How does an antibody grip a surface that is both oily and charged? This site mixes leucine, valine and tryptophan with charged and polar side chains, on helices flanked by acidic loops. Burying nonpolar groups generally pays, but burying a charge without a partner is costly.

The target is a DUF982 domain-containing protein from Kaistia: MLDNMGDEFKPVHVWITAGTTQVVGDVVRAAEILLKHWPAEFANTDLHNAARLACLEAWQDDGEISAARDSFHAAAQEAGILAPDEVRPTRGTDPRRRRAPRRG

The starting binder is an antibody Fv: VH: EVKLVESGGGLVKLGGSLKLSCAASGFTFDNDVLSWVRQTPEKRLELVAAIYLDFGRTYYPDTVKGLFTISRDNAKNTLYLQMSRLKSEDTALYYCTRTDEEFPFALIFDYWGQGTSVTVSS VL: DIVLTQSTSSLSASLGDRVTITCRASQDISNYLSWYQQRPDGTVKLLIYYASSLHSGVPSRFSGSGSGTDYSLTITNLEQEDIATYFCQQHYKGRSYTFGGGTKLEIK

In silico complex, binder last:
Amino acid sequence: MLDNMGDEFKPVHVWITAGTTQVVGDVVRAAEILLKHWPAEFANTDLHNAARLACLEAWQDDGEISAARDSFHAAAQEAGILAPDEVRPTRGTDPRRRRAPRRG
Amino acid sequence: EVKLVESGGGLVKLGGSLKLSCAASGFTFDNDVLSWVRQTPEKRLELVAAIYLDFGRTYYPDTVKGLFTISRDNAKNTLYLQMSRLKSEDTALYYCTRTDEEFPFALIFDYWGQGTSVTVSS
Amino acid sequence: DIVLTQSTSSLSASLGDRVTITCRASQDISNYLSWYQQRPDGTVKLLIYYASSLHSGVPSRFSGSGSGTDYSLTITNLEQEDIATYFCQQHYKGRSYTFGGGTKLEIK
């Protein structure tokens, strides 16, 4: 039985370690990454804290699941860990490389 | 090592008030969710309050909402439960519990104190 | 609220036996279920979280299984120290955190 994960949302793909991606499709997994796997340079920024709060509120049914997803996506983009939505690497793609954010 | 020591229980008259304390040590008090769980004379377990580290959010079941107040004093590493307008149904053994920050949101009680007994008499 | 039913309130078994304690939820709780052991002296320990994950320091003879509404705690090679009452607890959504009624295990 897959996909029975309360508080699911449209997946966000992130790089956890060099060359490794994760598919984040629910509020609990998003919170886990925000707490345990977040790049230190981007911890406790306004976006990181907003994402943590939005996930808690969605979990308690005091906030929208879509707001939690959008806040997580924004924090991941700031942290430079946002990955493409593709579900498998191609031969021309090295999944072990971490994607650095572009300036600006 | 994690250590939770409850105090403040005792005999209290119907309609009275009582404040429980839980002294915590052996972990970073500021990062964990803290809760009060009670066990009735019929041996049923009930969560009665939780306080989250982040954002001051709390949880109360409807049976005690507006009657119990959970609070924490991070400087003293102490959790409190203020109980008001006590009823016979509030007679129980009150446990202080912790949820490690490793378990986001989930109230998974990985450490329990020994409990402090509250008896509400008519 | 989500009701957890432990249909067996008391259970007797022999040393070395395999026992299974069940917990049924009134709705799908997506594996957000924990198991606790309360010893006769009142000491409470977490055994299993997320339905099947073994908590640190818990003997491997304890295991959890199930999904949806139906969950089980299994104890193999039963030992004298396993005399206790076992409770399930759900933490699905931040609005309800209920316990089962408990299953008391005795060694005969």
């Amino acid at each position: 039985m897959l996909d029975n994960m309360g508080d699911e949302f449209k997946p966000v793909h992130v790089w956890i370690t060099a060359g490794t991606t994760q598919v984040v499709g629910d509020v609990v997994r998003a919170a886990e990454i925000l707490l345990k796997h977040w790049p230190a340079e981007f911890a406790n920024t306004d976006l990181h804290n907003a994402a943590r709060l939005a996930c808690l509120e969605a979990w308690q049914d005091d906030g929208e699941i879509s707001a939690a997803r959008d806040s997580f996506h924004a924090a991941a983009q700031e942290a430079g860990i946002l990955a493409p939505d593709e579900v498998r690497p191609t031969r021309g793609t090295d999944p072990r490389r971490r994607r650095a954010p572009r300036r600006g | 090592e994690v250590k939770l020591v409850e105090s403040g229980g005792g005999l209290v008259k119907l309609g009275g008030s009582l404040k429980l304390s839980c002294a915590a040590s052996g972990f970073t008090f500021d990062n964990d969710v803290l809760s009060w769980v009670r066990q009735t004379p019929e041996k049923r377990l009930e969560l009665v309050a939780a306080i989250y580290l982040d954002f001051g959010r709390t949880y109360y079941p409807d049976t005690v909402k507006g009657l119990f107040t959970i609070s924490r004093d991070n400087a003293k590493n102490t959790l409190y439960l203020q109980m008001s307008r006590l009823k016979s149904e509030d007679t129980a053994l009150y446990y202080c519990t912790r949820t490690d920050e490793e378990f986001p949101f989930a109230l998974i009680f990985d450490y329990w104190g020994q409990g402090t007994s509250v008896t509400v008499s008519s | 609220d989500i009701v957890l039913t432990q249909s067996t309130s008391s259970l007797s078994a022999s040393l070395g036996d395999r026992v299974t304690i069940t917990c049924r939820a009134s709705q799908d709780i997506s594996n957000y279920l924990s198991w606790y052991q309360q010893r006769p002296d009142g000491t409470v320990k977490l055994l299993i979280y997320y339905a099947s994950s073994l908590h640190s320091g818990v003997p491997s003879r304890f295991s959890g299984s199930g999904s949806g509404t139906d969950y089980s705690l299994t104890i193999t090679n039963l030992e004298q120290e396993d005399i206790a009452t076992y409770f399930c607890q759900q933490h699905y959504k931040g609005r309800s955190y209920t316990f089962g009624g408990g299953t008391k295990l005795e060694i005969k």

Nothing here is measured: every structure and outcome is a computed prediction. Antibody residues are marked HC (heavy chain) or LC (light chain) and numbered sequentially along each; unmarked residues are the target's. Each mutant is compared with the baseline, the best design so far, whose edits carry forward. The starting design has no reliably modelled position on the target.

What does LC Ser30→Ala do in CDR-L1?

Result: Predicted binding is unchanged. The alanine rests against Met5, but this small nonpolar contact brings no clear benefit, and the edit is dropped.

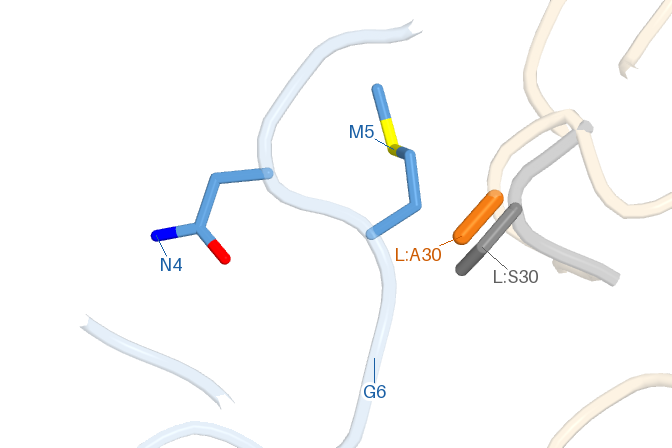
LC Ser30→Ala near Asn4, Met5 and Gly6, with the old side chain gray, the new one orange and target residues blue. Only one of the repeated predictions is pictured each time, with dashes for its possible hydrogen bonds; the text counts only contacts that most of the models share.

How does HC Pro104→Phe fare in CDR-H3?

Result: This mutant is a better predicted binder and becomes the baseline. Where no contacts could be trusted before, the ring now lies against Glu32 and Leu35. A larger nonpolar side chain plausibly anchors the loop, and removing proline may also free its backbone.

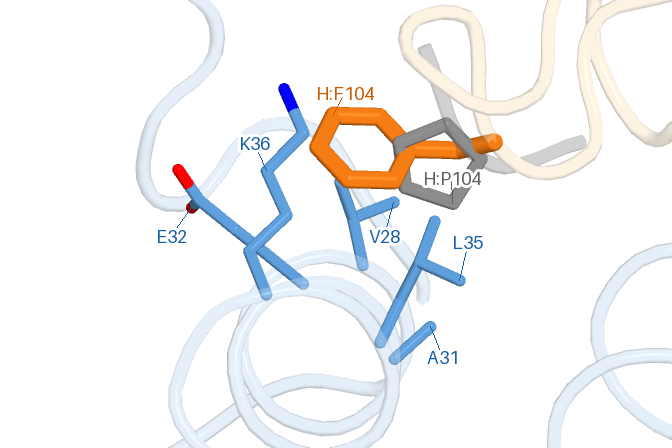
HC Pro104→Phe with Val28, Ala31, Glu32, Leu35 and Lys36.

What about LC Ser30→Ala on this baseline?

Result: Again, predicted binding holds steady. A glancing contact with Met5 becomes one with Asn4, and LC Tyr50 leaves Leu2. The position seems peripheral, and serine stays.

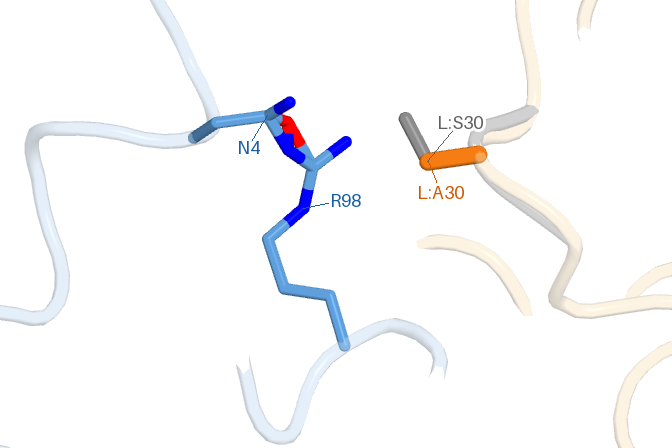
LC Ser30→Ala near Asn4 and Arg98, with the old binder superimposed on the new pose.

What happens with HC Phe55→Ile/Arg57→Tyr in CDR-H2?

Result: The pair makes no real difference to predicted binding and is dropped. HC Ile55 meets Asn49 instead of Arg52 and Leu56. HC Tyr57 lies along Leu53, Leu56, Glu57 and Gln60, giving up the arginine's salt bridges to Glu57 and Asp62 and its hydrogen bond to Gln60. New packing may offset lost polar bonds.

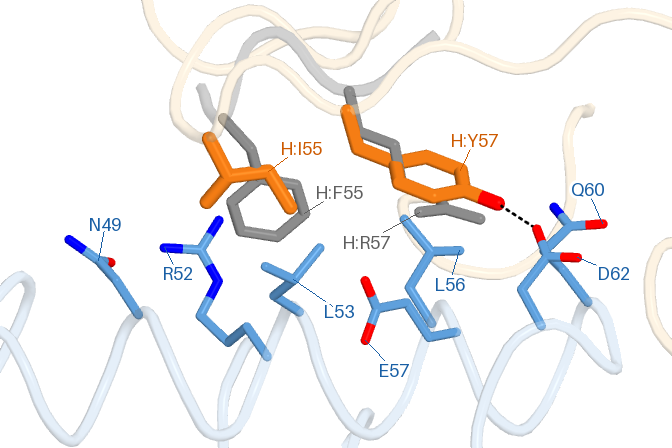
HC Phe55→Ile/Arg57→Tyr with Asn49, Arg52, Leu53, Leu56, Glu57, Gln60 and Asp62.

And HC Phe55→Leu alone?

Result: The edit is predicted to strengthen binding and is kept. Leucine retains Arg52 and trades Leu56 for Asn49, while HC Arg57 gains packing against Glu57. A smaller nonpolar side chain may let the loop settle more closely.

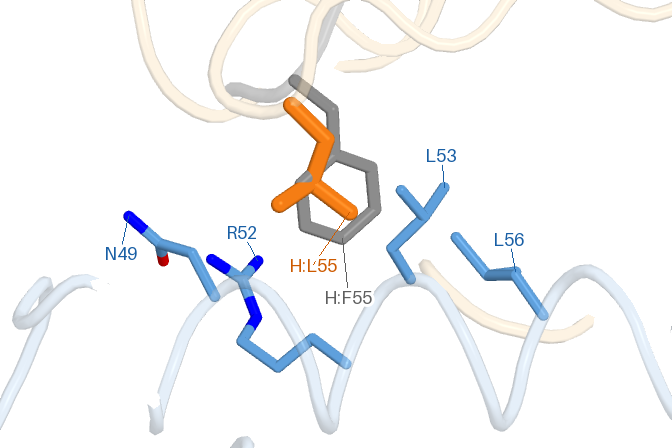
HC Phe55→Leu with Asn49, Arg52, Leu53 and Leu56.

What comes of HC Phe104→Ile/LC Ser52→Val?

Result: Predicted binding is about the same, so the baseline stands. HC Phe104, which in this baseline rests on Leu56, gives way to an isoleucine against Glu32, and HC Leu55 picks up Leu56. HC Tyr52 and LC Tyr97 lose their hydrogen bonds to Gln60, apparently without net cost. LC position 52, in CDR-L2, makes no lasting contact either way.

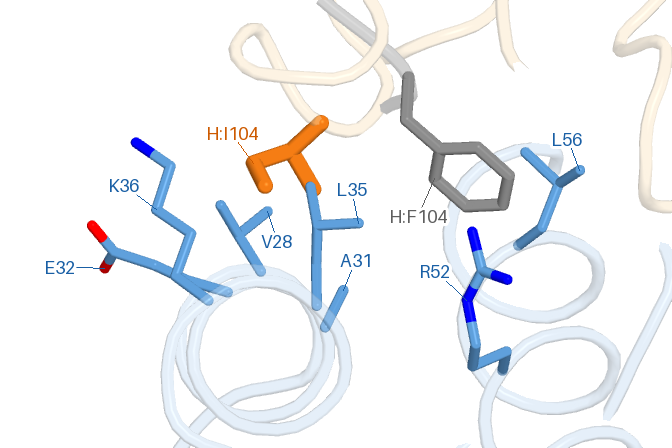
HC Phe104→Ile with Glu32, Leu35 and Leu56.

How does HC Arg57→Phe perform?

Result: This is a poorer predicted binder, and arginine stays. The ring covers Leu53, Leu56 and Gln60 but cannot form the salt bridges to Glu57 and Asp62, and both HC position 57 and HC Tyr52 lose hydrogen bonds to Gln60. Positive charge probably suits this acidic patch; the earlier tyrosine may have been cushioned by its hydroxyl or its companion edit.

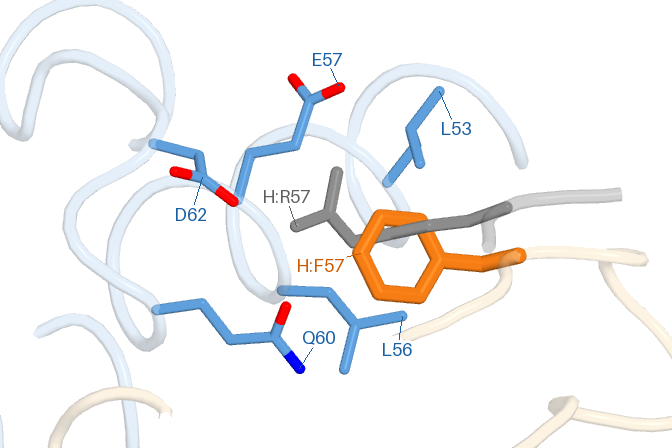
HC Arg57→Phe with Leu53, Leu56, Glu57, Gln60 and Asp62.

What is the effect of HC Tyr52→Thr in CDR-H2?

Result: Predicted binding is sharply reduced, and the edit is dropped. Threonine still touches Leu56, but the tyrosine's hydrogen bond to Gln60 disappears, as does that of LC Tyr97. The shorter side chain probably cannot carry its hydroxyl far enough.

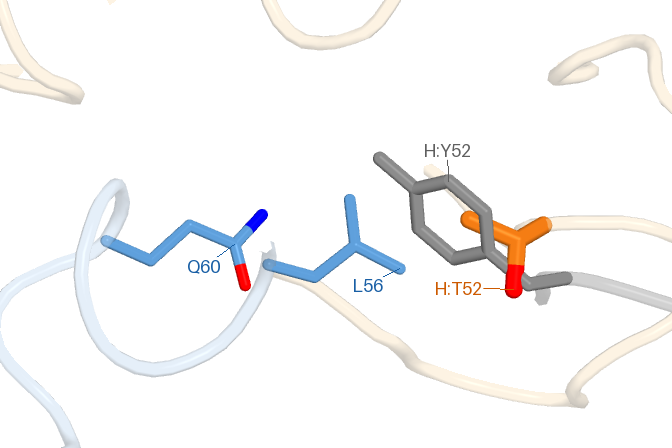
HC Tyr52→Thr with Leu56 and Gln60.

What about HC Leu55→Asp/HC Phe104→Tyr/LC Ser52→Glu?

Result: The mutant is a much poorer predicted binder and is set aside. It has no dependable pose to compare with the old packing on Asn49, Arg52 and Leu56. Making two nonpolar contact residues more polar could be costly, but no single edit can be blamed.

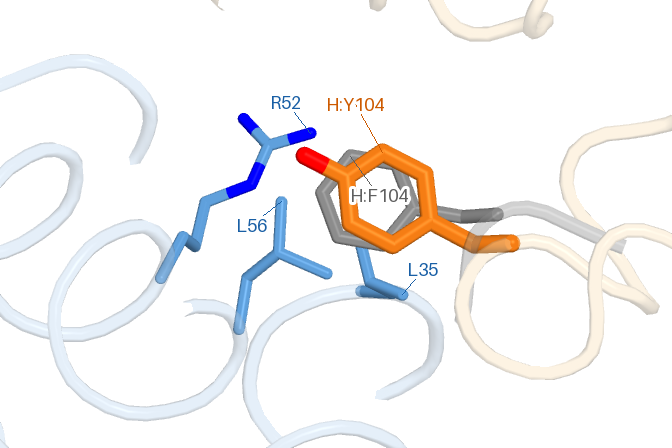
HC Phe104→Tyr with Leu35, Arg52 and Leu56.

What does HC Tyr52→Thr/LC Tyr92→His do?

Result: The pair is predicted to weaken binding and is dropped. Threonine only grazes Leu56 and misses Gln60. In CDR-L3, histidine swaps a hydrogen bond to Asn4 for packing on Met5, while LC Lys93 gains a salt bridge to Asp61 and the HC Phe105 backbone bonds to Trp59. The loss is smaller than with threonine alone, suggesting partial compensation.

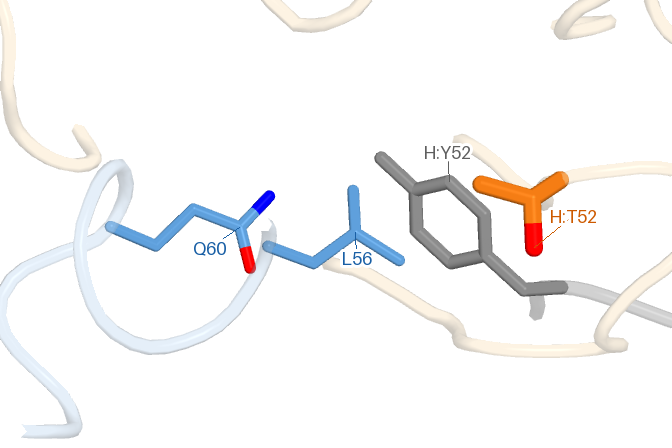
HC Tyr52→Thr with Leu56 and Gln60.

How about HC Phe104→Leu?

Result: Predicted binding is unchanged, and phenylalanine stays. Leucine sits on Glu32 and Leu35 rather than Leu56, and the tyrosine hydrogen bonds to Gln60 lapse, much as with isoleucine. Nonpolar bulk seems to matter more here than aromaticity.

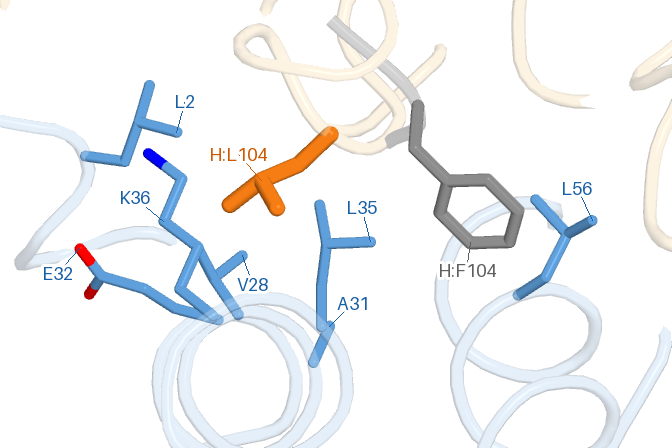
HC Phe104→Leu with Glu32, Leu35 and Leu56.

What follows from HC Phe105→Asp/LC Ser30→Ala/LC Ser53→Asn?

Result: Predicted binding is improved, and all three edits carry forward. In CDR-H3, HC Phe105 spans Val27, Val28, Ala31, Cys55, Leu56 and Trp59; aspartate keeps Val28 and Trp59 and adds a backbone hydrogen bond to the latter. HC Phe104 gains Met1 and Glu32, LC Ala30 meets Met5, and LC Asn53 stays clear of the target. Removing one ring may let its neighbor seat better, though no edit can claim the gain alone.

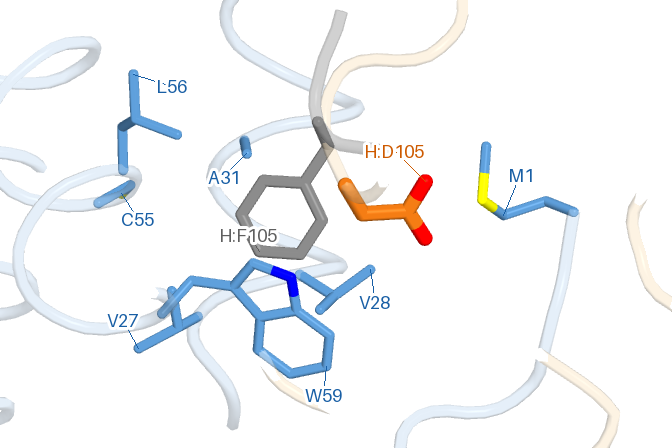
HC Phe105→Asp with Val27, Val28, Ala31, Cys55, Leu56 and Trp59.

What does LC His91→Trp do in CDR-L3?

Result: The edit is predicted to weaken binding and is not kept. Both side chains merely brush Trp59, but LC Tyr32 and LC Tyr50 now lose Leu2, and HC Phe104 loses Met1. The extra bulk may disturb the neighbors holding the target's N-terminus.

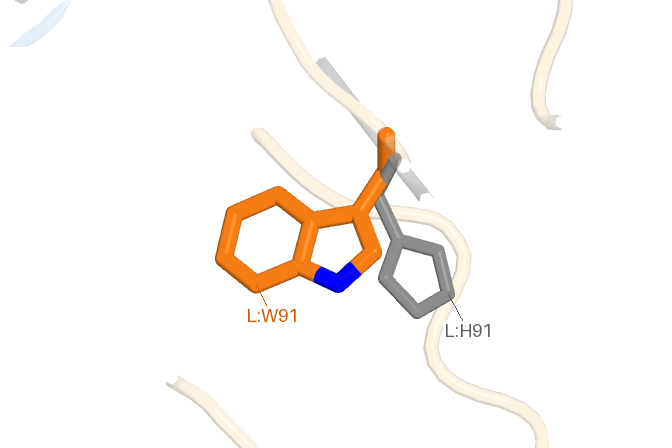
LC His91→Trp, with no target residue close enough to draw.

How does HC Asp54→Glu/Glu102→Pro/Phe104→Leu fare?

Result: Predicted binding falls steeply, so the baseline stands. HC Glu54 keeps the salt bridge to Arg52, and HC Pro102 remains a marginal contact. HC position 104 shifts from Glu32 and Leu35 toward Val28, Leu56 and Trp59, with HC Phe103 filling in. The HC Asp105 backbone bond to Trp59 and the LC Arg95 salt bridge to Asp61 vanish. Proline may reshape CDR-H3, but the edits' effects are entangled.

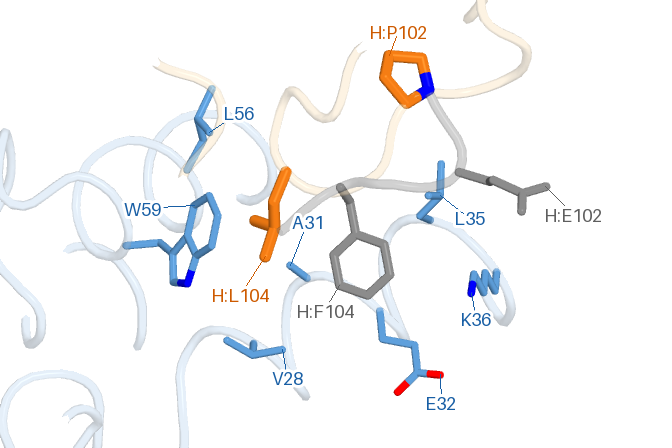
HC Glu102→Pro/Phe104→Leu with Val28, Ala31, Glu32, Leu35, Leu56 and Trp59.

What happens with HC Tyr52→Phe?

Result: This is a far poorer predicted binder, and tyrosine stays. Removing just the hydroxyl that bonds to Gln60 leaves no trustworthy pose. Together with threonine, this suggests the position needs both ring and hydroxyl. That bond lapsed harmlessly in other mutants, however, so it may not be the whole explanation.

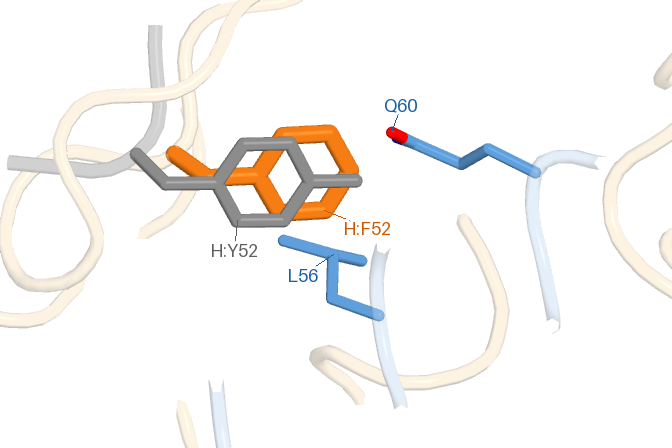
HC Tyr52→Phe with Leu56 and Gln60.

What about LC His55→Tyr/Ser96→Asn?

Result: The pair gives a better predicted binder, the new baseline. Neither position, in CDR-L2 and CDR-L3 respectively, touches the target consistently before or after. Contacts do not explain the gain, though an effect on loop shape is possible.

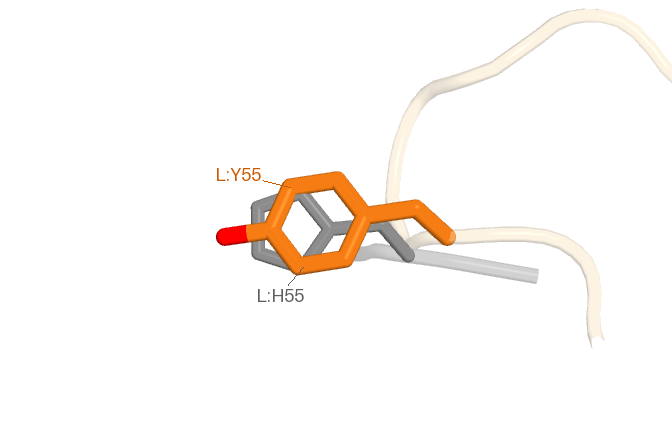
LC His55→Tyr, with no target residue close enough to draw.

What comes of HC Asp54→Thr/HC Leu55→Gln/LC Tyr97→Ser?

Result: Predicted binding is greatly reduced, and the edits are dropped. Threonine loses the salt bridge to Arg52, glutamine moves from Arg52 to Leu53, and serine loses the hydrogen bond to Gln60. New links, including HC Glu101 to Arg52 and LC Lys93 to Asp61, apparently cannot compensate. Which edit costs most is unclear.

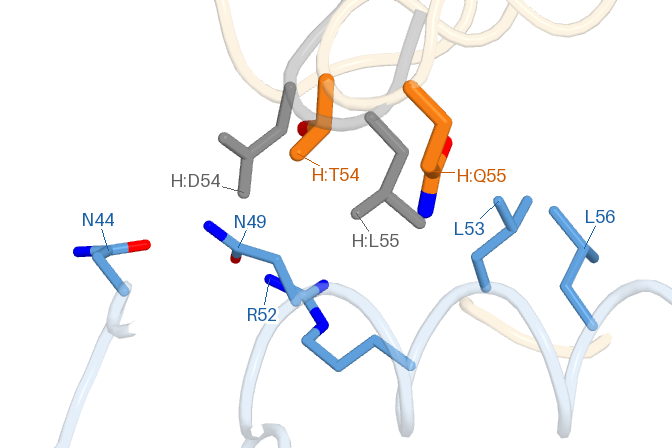
HC Asp54→Thr/Leu55→Gln with Asn44, Asn49, Arg52, Leu53 and Leu56.

And HC Asp54→Glu by itself, in CDR-H2?

Result: Predicted binding is reduced, and aspartate stays. Glutamate only skims Asn44 and Arg52, with no salt bridge, although HC Asn31 gains a hydrogen bond to Arg52. HC Tyr59 also leaves Gln60, and LC Tyr92 leaves Trp59. Glutamate did form the bridge in an earlier mutant, so its extra length probably makes for a less dependable fit.

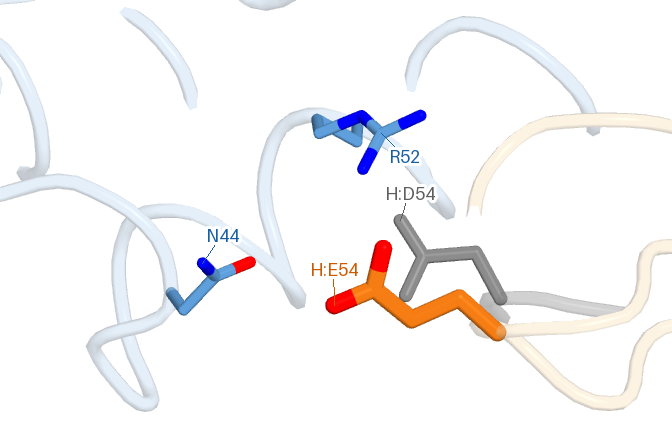
HC Asp54→Glu with Asn44 and Arg52.

The best design overall carries HC Phe55→Leu/Pro104→Phe/Phe105→Asp and LC Ser30→Ala/Ser53→Asn/His55→Tyr/Ser96→Asn. It is a far better predicted binder than the start, with a confidently modelled interface.

Its sequence is: VH: EVKLVESGGGLVKLGGSLKLSCAASGFTFDNDVLSWVRQTPEKRLELVAAIYLDLGRTYYPDTVKGLFTISRDNAKNTLYLQMSRLKSEDTALYYCTRTDEEFFDALIFDYWGQGTSVTVSS VL: DIVLTQSTSSLSASLGDRVTITCRASQDIANYLSWYQQRPDGTVKLLIYYASNLYSGVPSRFSGSGSGTDYSLTITNLEQEDIATYFCQQHYKGRNYTFGGGTKLEIK

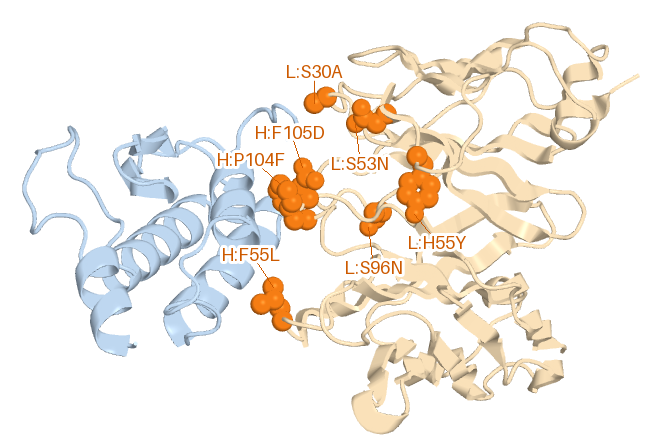
The whole final complex, with the target pale blue, the binder pale orange and side chains that differ from the start as orange spheres.

For this target, the predictions favor nonpolar packing bordered by well-placed polar partners. In CDR-H2, that means HC Tyr52 on Leu56 and Gln60, a short acid at HC 54 and leucine at HC 55 against Arg52, and HC Arg57 pairing with Glu57 and Asp62. In CDR-H3, they favor a sizeable nonpolar side chain at HC 104 against the helix from Val28 to Lys36, while HC 105 can be smaller, bonding to Trp59 through its backbone.

The light chain completes the modelled grip. LC Tyr32, LC Tyr50 and LC Tyr92 cover Leu2 and Trp59, LC Tyr97 bonds to Gln60, and LC Lys93 and LC Arg95 pair with Asp7 and Asp61, though these roles are not tested singly.

The predictions argue against shortening HC Tyr52 or removing its hydroxyl, lengthening HC Asp54, replacing HC Arg57 with phenylalanine, and putting tryptophan at LC 91. They also disfavor the combinations that make HC 55 polar or place proline at HC 102.